# A nanobody against acyl carrier protein from Salinisphaera

Target: MNEQLRSVIADALDLEPAEVTPELTRGSDAVAWDSMGHLRLITAVEETFDIRLSMDEIEGITTAAELDGCVTTHTANK

Starting nanobody, numbered sequentially: QVQLQESGGGLVQPGGSLRLSCAASGDSLSDFIIGWYRQAPGHQRELVAVKYPDDRTLYTESVKGRFTISRDNARKMVYLQMNSLKPEDTAVYYCNALRIYKVGGRLRFNEYWGQGTQVTVSS

Predicted complex (target, then binder):
């Protein structure tokens, strides 16, 4: 997983970087990745990587691994 | 600091229209990502619409073509025009403002919410 992305996820969700695993899942009891946390995270990712995700991608991303995949795809197109 | 206050909710028949307003006080909203969320009883709060400072707009699929988010930065107002309302749109609607900035190279967030306004779509 991209290390810059790990840092962004940690900051947006108020986690330690070590708590950010690829399996980290939206809506889990252990993290603040609810709908508000999700907007904060998506916004932070878009600003950090200078990308713009579609609404379908924003709604469909549920894990850190999926988010990493989206970031990889969008930054490869730059 | 920003304080947000929604208004314009109410009872409306299916197919009807409402315009929600959100008045901001405090700092300018020009750098904020503004949004509307809604929460129906027994459901989690869900994103409805988002408008970025660069005017890019995003809508959840169920409201596309029916709802329009807008802002007036000079008046510190955020709006949601809701047309062709359905019973499924019944919820408390919340205005949200989010700004990202850097302090010492780290990302920080300002996030503010209104208290909500009830929209009820019923015959």
């Amino acid at each position: 997983m991209n290390e810059q992305l790990r840092s962004v996820i940690a900051d947006a969700l108020d986690l330690e970087p070590a708590e950010v695993t690829p399996e980290l899942t939206r809506g889990s009891d252990a993290v603040a990745w609810d709908s508000m946390g999700h907007l904060r995270l998506i916004t932070a990712v878009e600003e950090t990587f200078d990308i713009r995700l579609s609404m379908d991608e924003i709604e469909g991303i549920t894990t850190a691994a999926e988010l990493d995949g989206c970031v990889t795809t969008h930054t490869a197109n730059k | 600091q920003v304080q947000l206050q929604e208004s314009g909710g109410g009872l409306v028949q299916p197919g009807g229209s409402l315009r929600l307003s959100c008045a901001a006080s405090g700092d300018s909203l020009s750098d904020f990502i503004i949004g509307w969320y809604r929460q129906a009883p027994g459901h989690q709060r869900e994103l409805v619409a988002v408008k970025y400072p660069d005017d890019r707009t995003l809508y959840t699929e169920s409201v596309k073509g029916r709802f329009t988010i807008s802002r007036d930065n000079a008046r510190k107002m955020v709006y949601l025009q809701m047309n062709s309302l359905k019973p499924e749109d019944t919820a408390v609607y919340y205005c949200n403002a989010l700004r990202i900035y850097k302090v010492g190279g780290r990302l920080r967030f300002n996030e503010y919410w209104g208290q909500g306004t009830q929209v009820t779509v019923s015959s």

All structures and binding effects here are computed predictions, not measurements.

## CDR3 and CDR2 along the target's helices

Q: Where does tryptophan in place of the binder's Phe109 land relative to the starting design, our first incumbent?

A: On par in predicted binding. This CDR3 phenylalanine rests against target Ala12, Arg40 and Ala44. The larger ring loses Ala44 and finds nothing new.

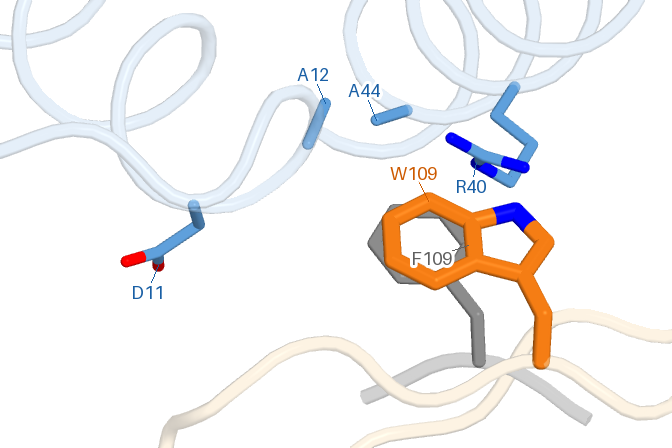
Tryptophan in place of Phe109 near target Ala12, Arg40 and Ala44, with the old side chain gray, the new orange and target residues blue. These views use one predicted model apiece and draw its polar contacts as dashes; the description keeps to bonds found in a majority of the models.

Q: What follows from asparagine in place of Tyr52, glutamine in place of Arg56 and leucine in place of Ile100?

A: Probably no change in engagement. The CDR2 replacements give up a hydrogen bond and salt bridge to target Glu46, while Gln56 hydrogen-bonds to target Arg52. Leu100 keeps only target Glu47, and binder Leu107 reaches target Val8 and Asp11. Gains and losses may cancel.

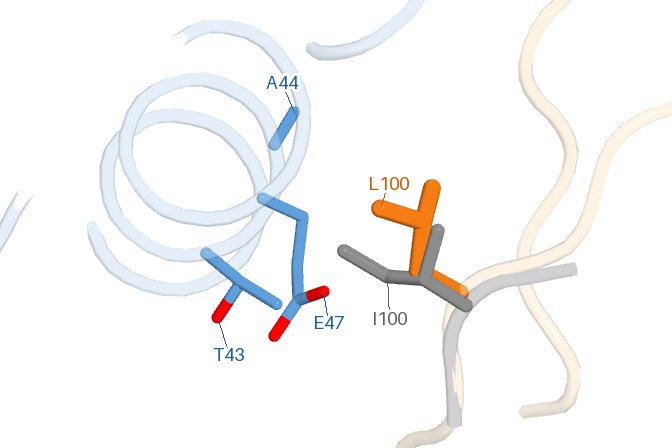
Leucine in place of Ile100, near target Thr43, Ala44 and Glu47.

Q: What happens with asparagine in place of Arg106?

A: Predicted binding is roughly unchanged. The short, neutral side chain loses the salt bridge to target Asp11, suggesting that this pairing contributes little.

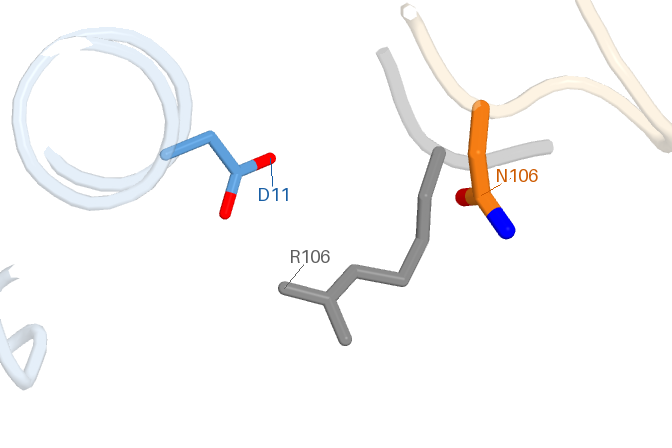
Asparagine in place of Arg106, near target Asp11.

Q: Would alanine in place of Glu111 be preferred over the incumbent?

A: No; neither is predicted to bind better. The glutamate only grazes target Met36 and Arg40, so alanine has little to lose.

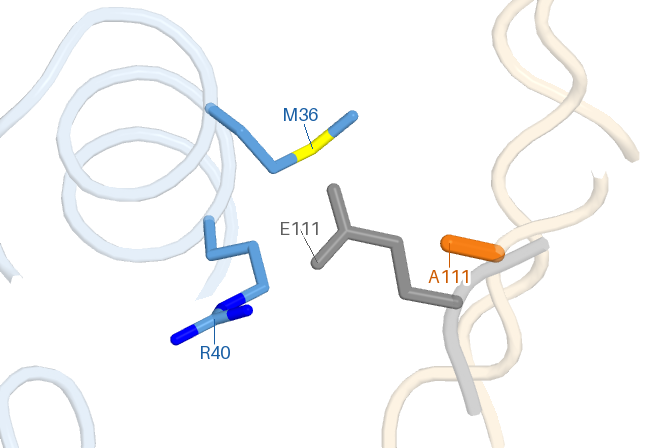
Alanine in place of Glu111, near target Met36 and Arg40.

Q: Is a variant with isoleucine in place of Leu58, methionine in place of Arg106 and tryptophan in place of Phe109 worth synthesizing?

A: Probably not; predicted binding looks unchanged. Binder residue 58 shifts from target Met55 to target Ile58, and both CDR3 replacements lose contact. Binder Lys102 newly meets target Thr48, perhaps compensating.

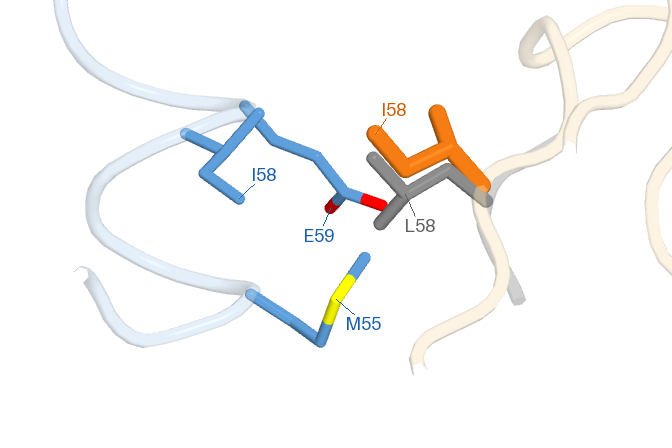
Isoleucine in place of Leu58, near target Met55, Ile58 and Glu59, with the old binder laid onto the new pose.

## CDR1 and the loop beside target Asp11

Q: Where does valine in place of Ile33 land?

A: Above the incumbent in predicted binding, so it carries forward. The shorter CDR1 side chain eases away from target Thr43, while binder Leu107 settles against target Val8 and Asp11, hydrogen-bonding to the latter through its backbone. The nanobody may seat better, though those same contacts appeared earlier without a gain.

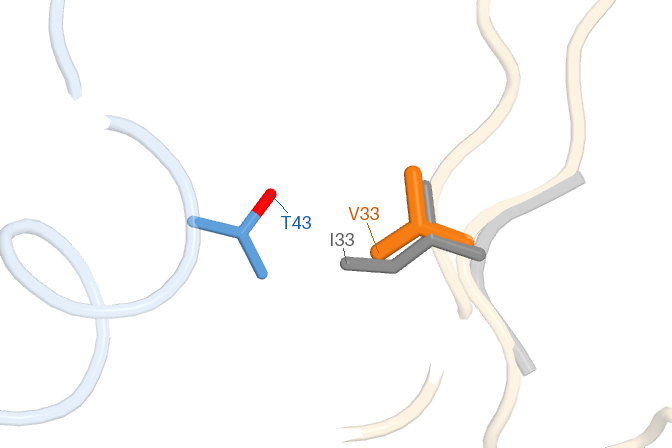
Valine in place of Ile33, near target Thr43.

Q: How does arginine in place of Leu107 affect engagement?

A: Probably not at all. Arginine adds a salt bridge to target Asp11 and a hydrogen bond to target Thr48, but gives up Val8 and the backbone bond, apparently an even trade.

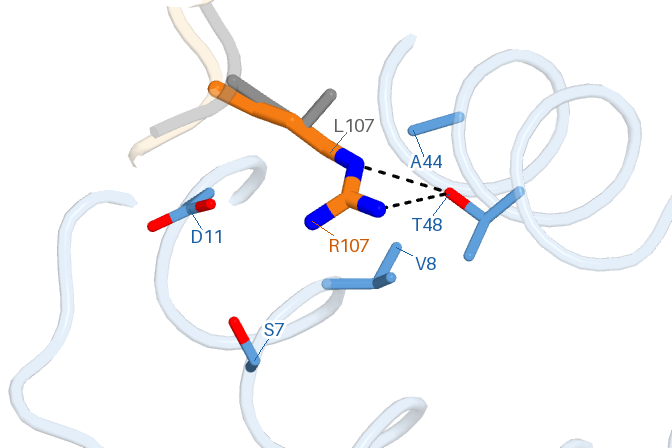
Arginine in place of Leu107, near target Val8, Asp11 and Thr48.

Q: What happens with aspartate in place of Leu107?

A: Nothing much, in the prediction. It loses target Val8 and brings a like charge near target Asp11. The backbone hydrogen bond survives, which may help explain the tolerance.

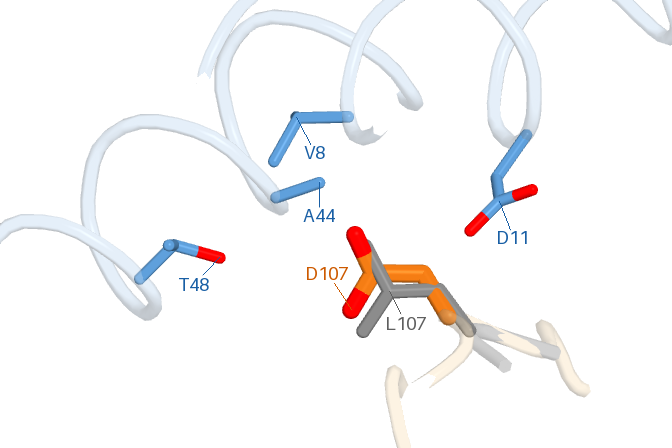
Aspartate in place of Leu107, near target Val8 and Asp11.

## CDR2 and CDR3 around target Leu39

Q: Would leucine in place of Tyr52 be preferred?

A: No; predicted binding is similar. In the incumbent, tyrosine only brushes target Leu39, Glu46 and Ile58, and leucine falls out of contact. Neighbouring binder residues gain contacts as Leu107 loses target Asp11.

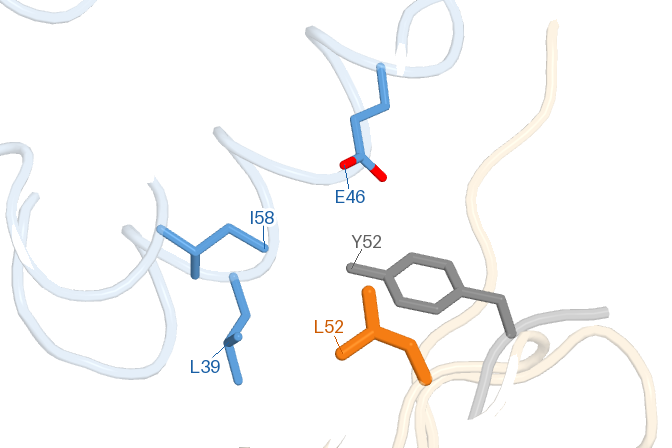
Leucine in place of Tyr52, near target Leu39, Glu46 and Ile58.

Q: Is aspartate in place of Leu98 worth synthesizing?

A: No, it is predicted to bind worse. This CDR3 leucine lies against target Leu39, Arg40 and Thr43. Aspartate forms a salt bridge with Arg40 but abandons the others, and binder Arg45 loses its backbone bond to target Ser35. The charge pair probably cannot repay the lost hydrophobic packing.

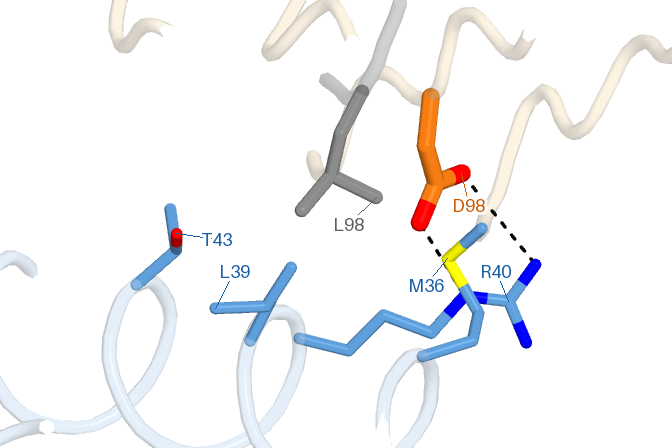
Aspartate in place of Leu98, near target Leu39, Arg40 and Thr43.

Q: Where does a trial with proline in place of Arg56, tyrosine in place of Asn96 and tryptophan in place of Ile100 land?

A: Level with the incumbent in predicted binding. Proline forfeits the salt bridge to target Glu46 and a hydrogen bond to the target's Leu53 backbone. Possibly in compensation, Tyr96 leans on target Leu39, Trp100 hydrogen-bonds to target Thr43, and binder Tyr52 engages Glu46.

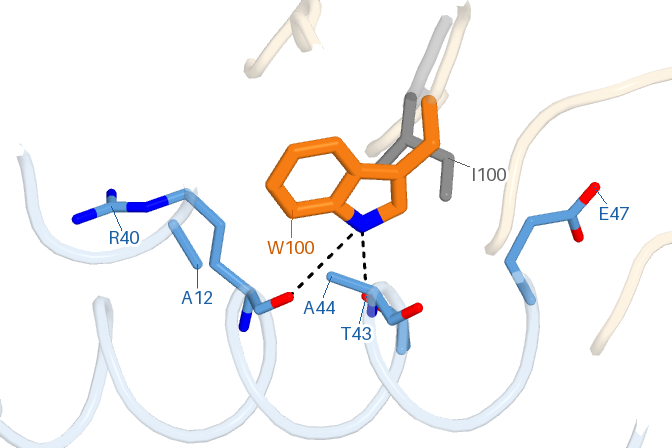
Tryptophan in place of Ile100, near target Thr43 and Ala44.

Q: What should we expect from serine in place of Tyr59?

A: Probably no change in engagement. This CDR2 position seems peripheral: tyrosine skims target Met55, and serine skims target Glu59.

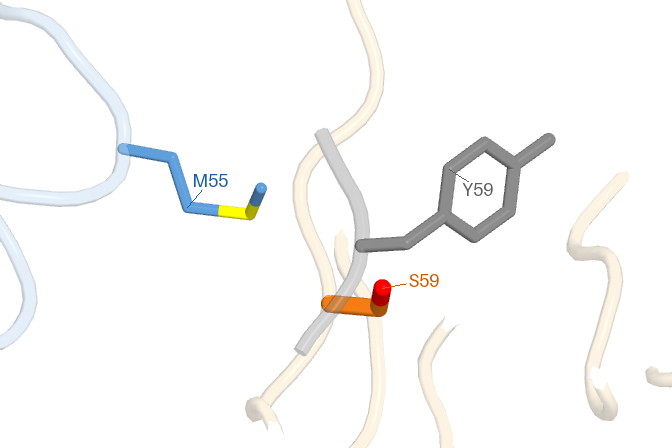
Serine in place of Tyr59, near target Met55.

Q: What happens with arginine in place of Tyr52, threonine in place of Leu58 and methionine in place of Phe109?

A: Predicted binding stays about the same. Binder Arg52 remains marginal, Thr58 keeps target Met55, and Met109 loses the ring's contacts. Binder Val33 gains target Leu39, but the contacts do not clearly explain why the losses cost so little.

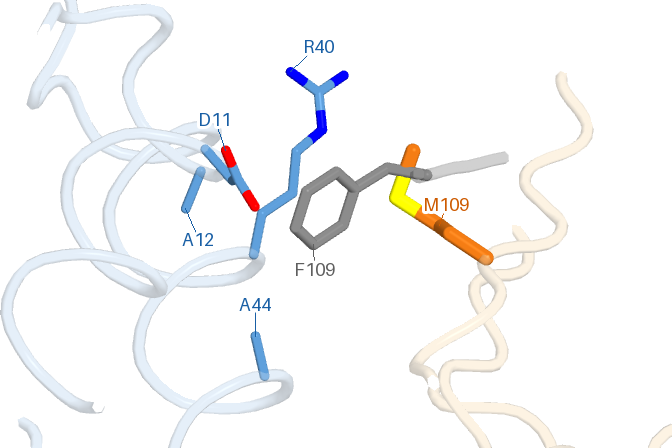
Methionine in place of Phe109, near target Ala12, Arg40 and Ala44.

## CDR3 and its neighbouring loops

Q: Would histidine in place of Leu107 be preferred?

A: No; the two are predicted to bind alike. Histidine keeps target Asp11, reaches Ala44 and hydrogen-bonds to Glu47 and Thr48, but lets go of Val8.

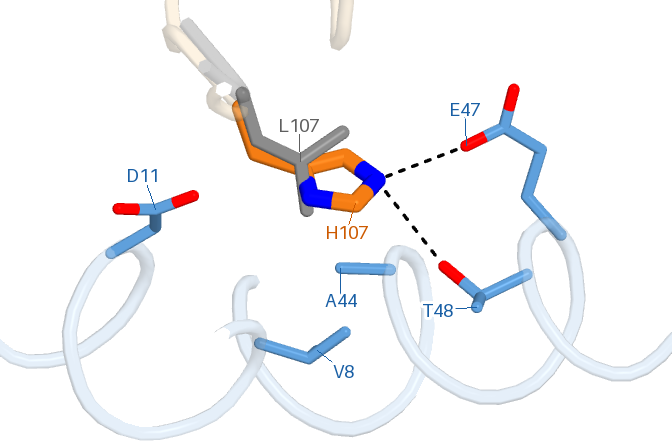
Histidine in place of Leu107, near target Val8, Asp11, Glu47 and Thr48.

Q: Is tryptophan in place of Leu107 worth synthesizing?

A: Yes; it is predicted to bind far better and becomes the incumbent. It retains target Val8 and Asp11, including the backbone bond, while adding Ala44, Glu47 and a hydrogen bond to Thr48. Arginine and histidine also reached Thr48 but lost Val8, so the advantage probably lies in a broad ring spanning both helices.

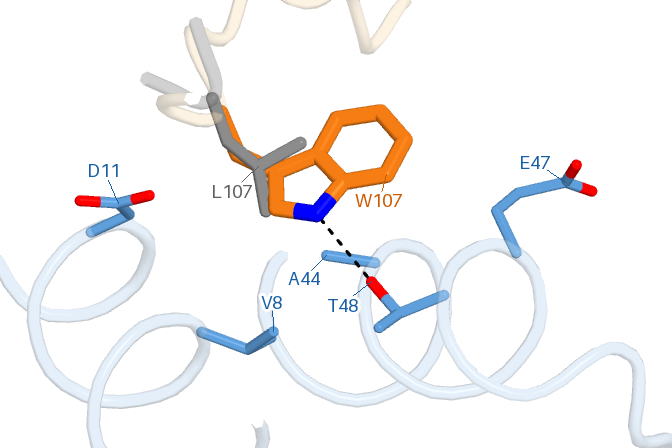
Tryptophan in place of Leu107, near target Val8, Asp11, Ala44, Glu47 and Thr48.

Q: Where does tyrosine in place of Phe32 land?

A: On par in predicted binding. Neither ring makes lasting contact with the target from this CDR1 position.

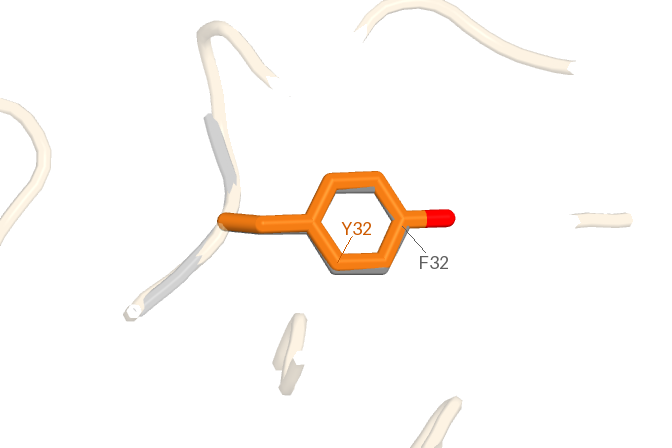
Tyrosine in place of Phe32, with no target residue close enough to draw.

Q: What follows from threonine in place of Asp54, aspartate in place of Asn110 and valine in place of Glu111?

A: Probably stronger engagement, and all three carry forward. Val111 stays against target Met36 and Arg40 without glutamate's salt bridge, and binder Val50 gains target Leu39. Asp54 only grazed target Arg52, and neither Thr54 nor Asp110 holds a contact. Better nonpolar packing is plausible, but no single replacement can be credited.

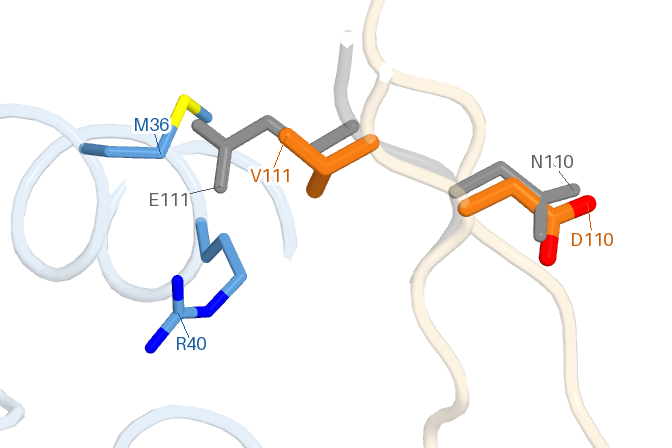
Valine in place of Glu111 and aspartate in place of Asn110, near target Met36 and Arg40.

Q: What happens with aspartate in place of Phe109?

A: Predicted binding gets far weaker, and the complex can no longer be modelled reliably. The ring covers target Asp11, Ala12, Arg40 and Ala44. Tryptophan and methionine were tolerated in earlier designs even when they lost contact, so the likely problem is a negative charge on a partly nonpolar patch beside Asp11.

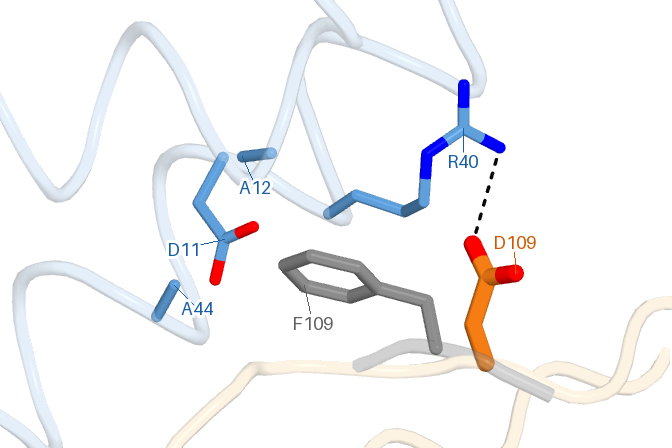
Aspartate in place of Phe109, near target Asp11, Ala12, Arg40 and Ala44.

## The whole interface

The best design carries Val33, Thr54, Trp107, Asp110 and Val111. It is predicted to bind far better than the start, with a confidently modelled interface.

Final sequence: QVQLQESGGGLVQPGGSLRLSCAASGDSLSDFVIGWYRQAPGHQRELVAVKYPTDRTLYTESVKGRFTISRDNARKMVYLQMNSLKPEDTAVYYCNALRIYKVGGRWRFDVYWGQGTQVTVSS

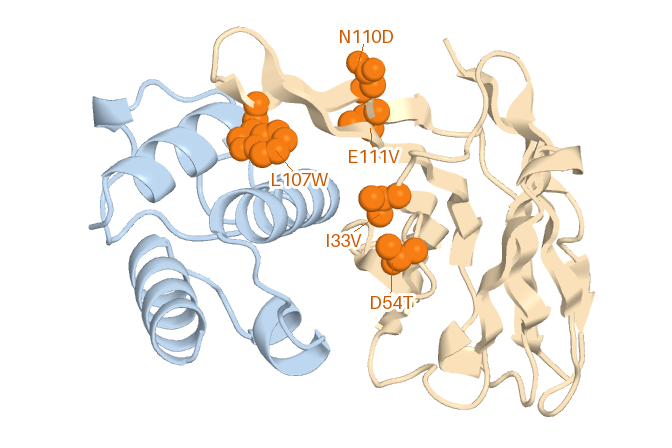
The final complex, target pale blue and binder pale orange, with side chains that differ from the start as orange spheres.

The predictions favor a largely hydrophobic CDR3 laid across the target's helices: tryptophan at 107 spanning target Val8 to Thr48, leucine at 98 against target Leu39, and a sizeable nonpolar residue at 109 over target Ala12 and Ala44. They also favor valine over isoleucine at 33, and Val111 beside target Met36 as part of its trio of replacements.

Around this core, binder Leu47 and Leu58 cover target Met55, Tyr37 and Trp113 meet target Met36, and Arg56 pairs with target Glu46. Binder positions 32, 52, 59 and 106 appear permissive. The predictions argue against aspartate at 98 or 109, and against trading nonpolar coverage for a salt bridge.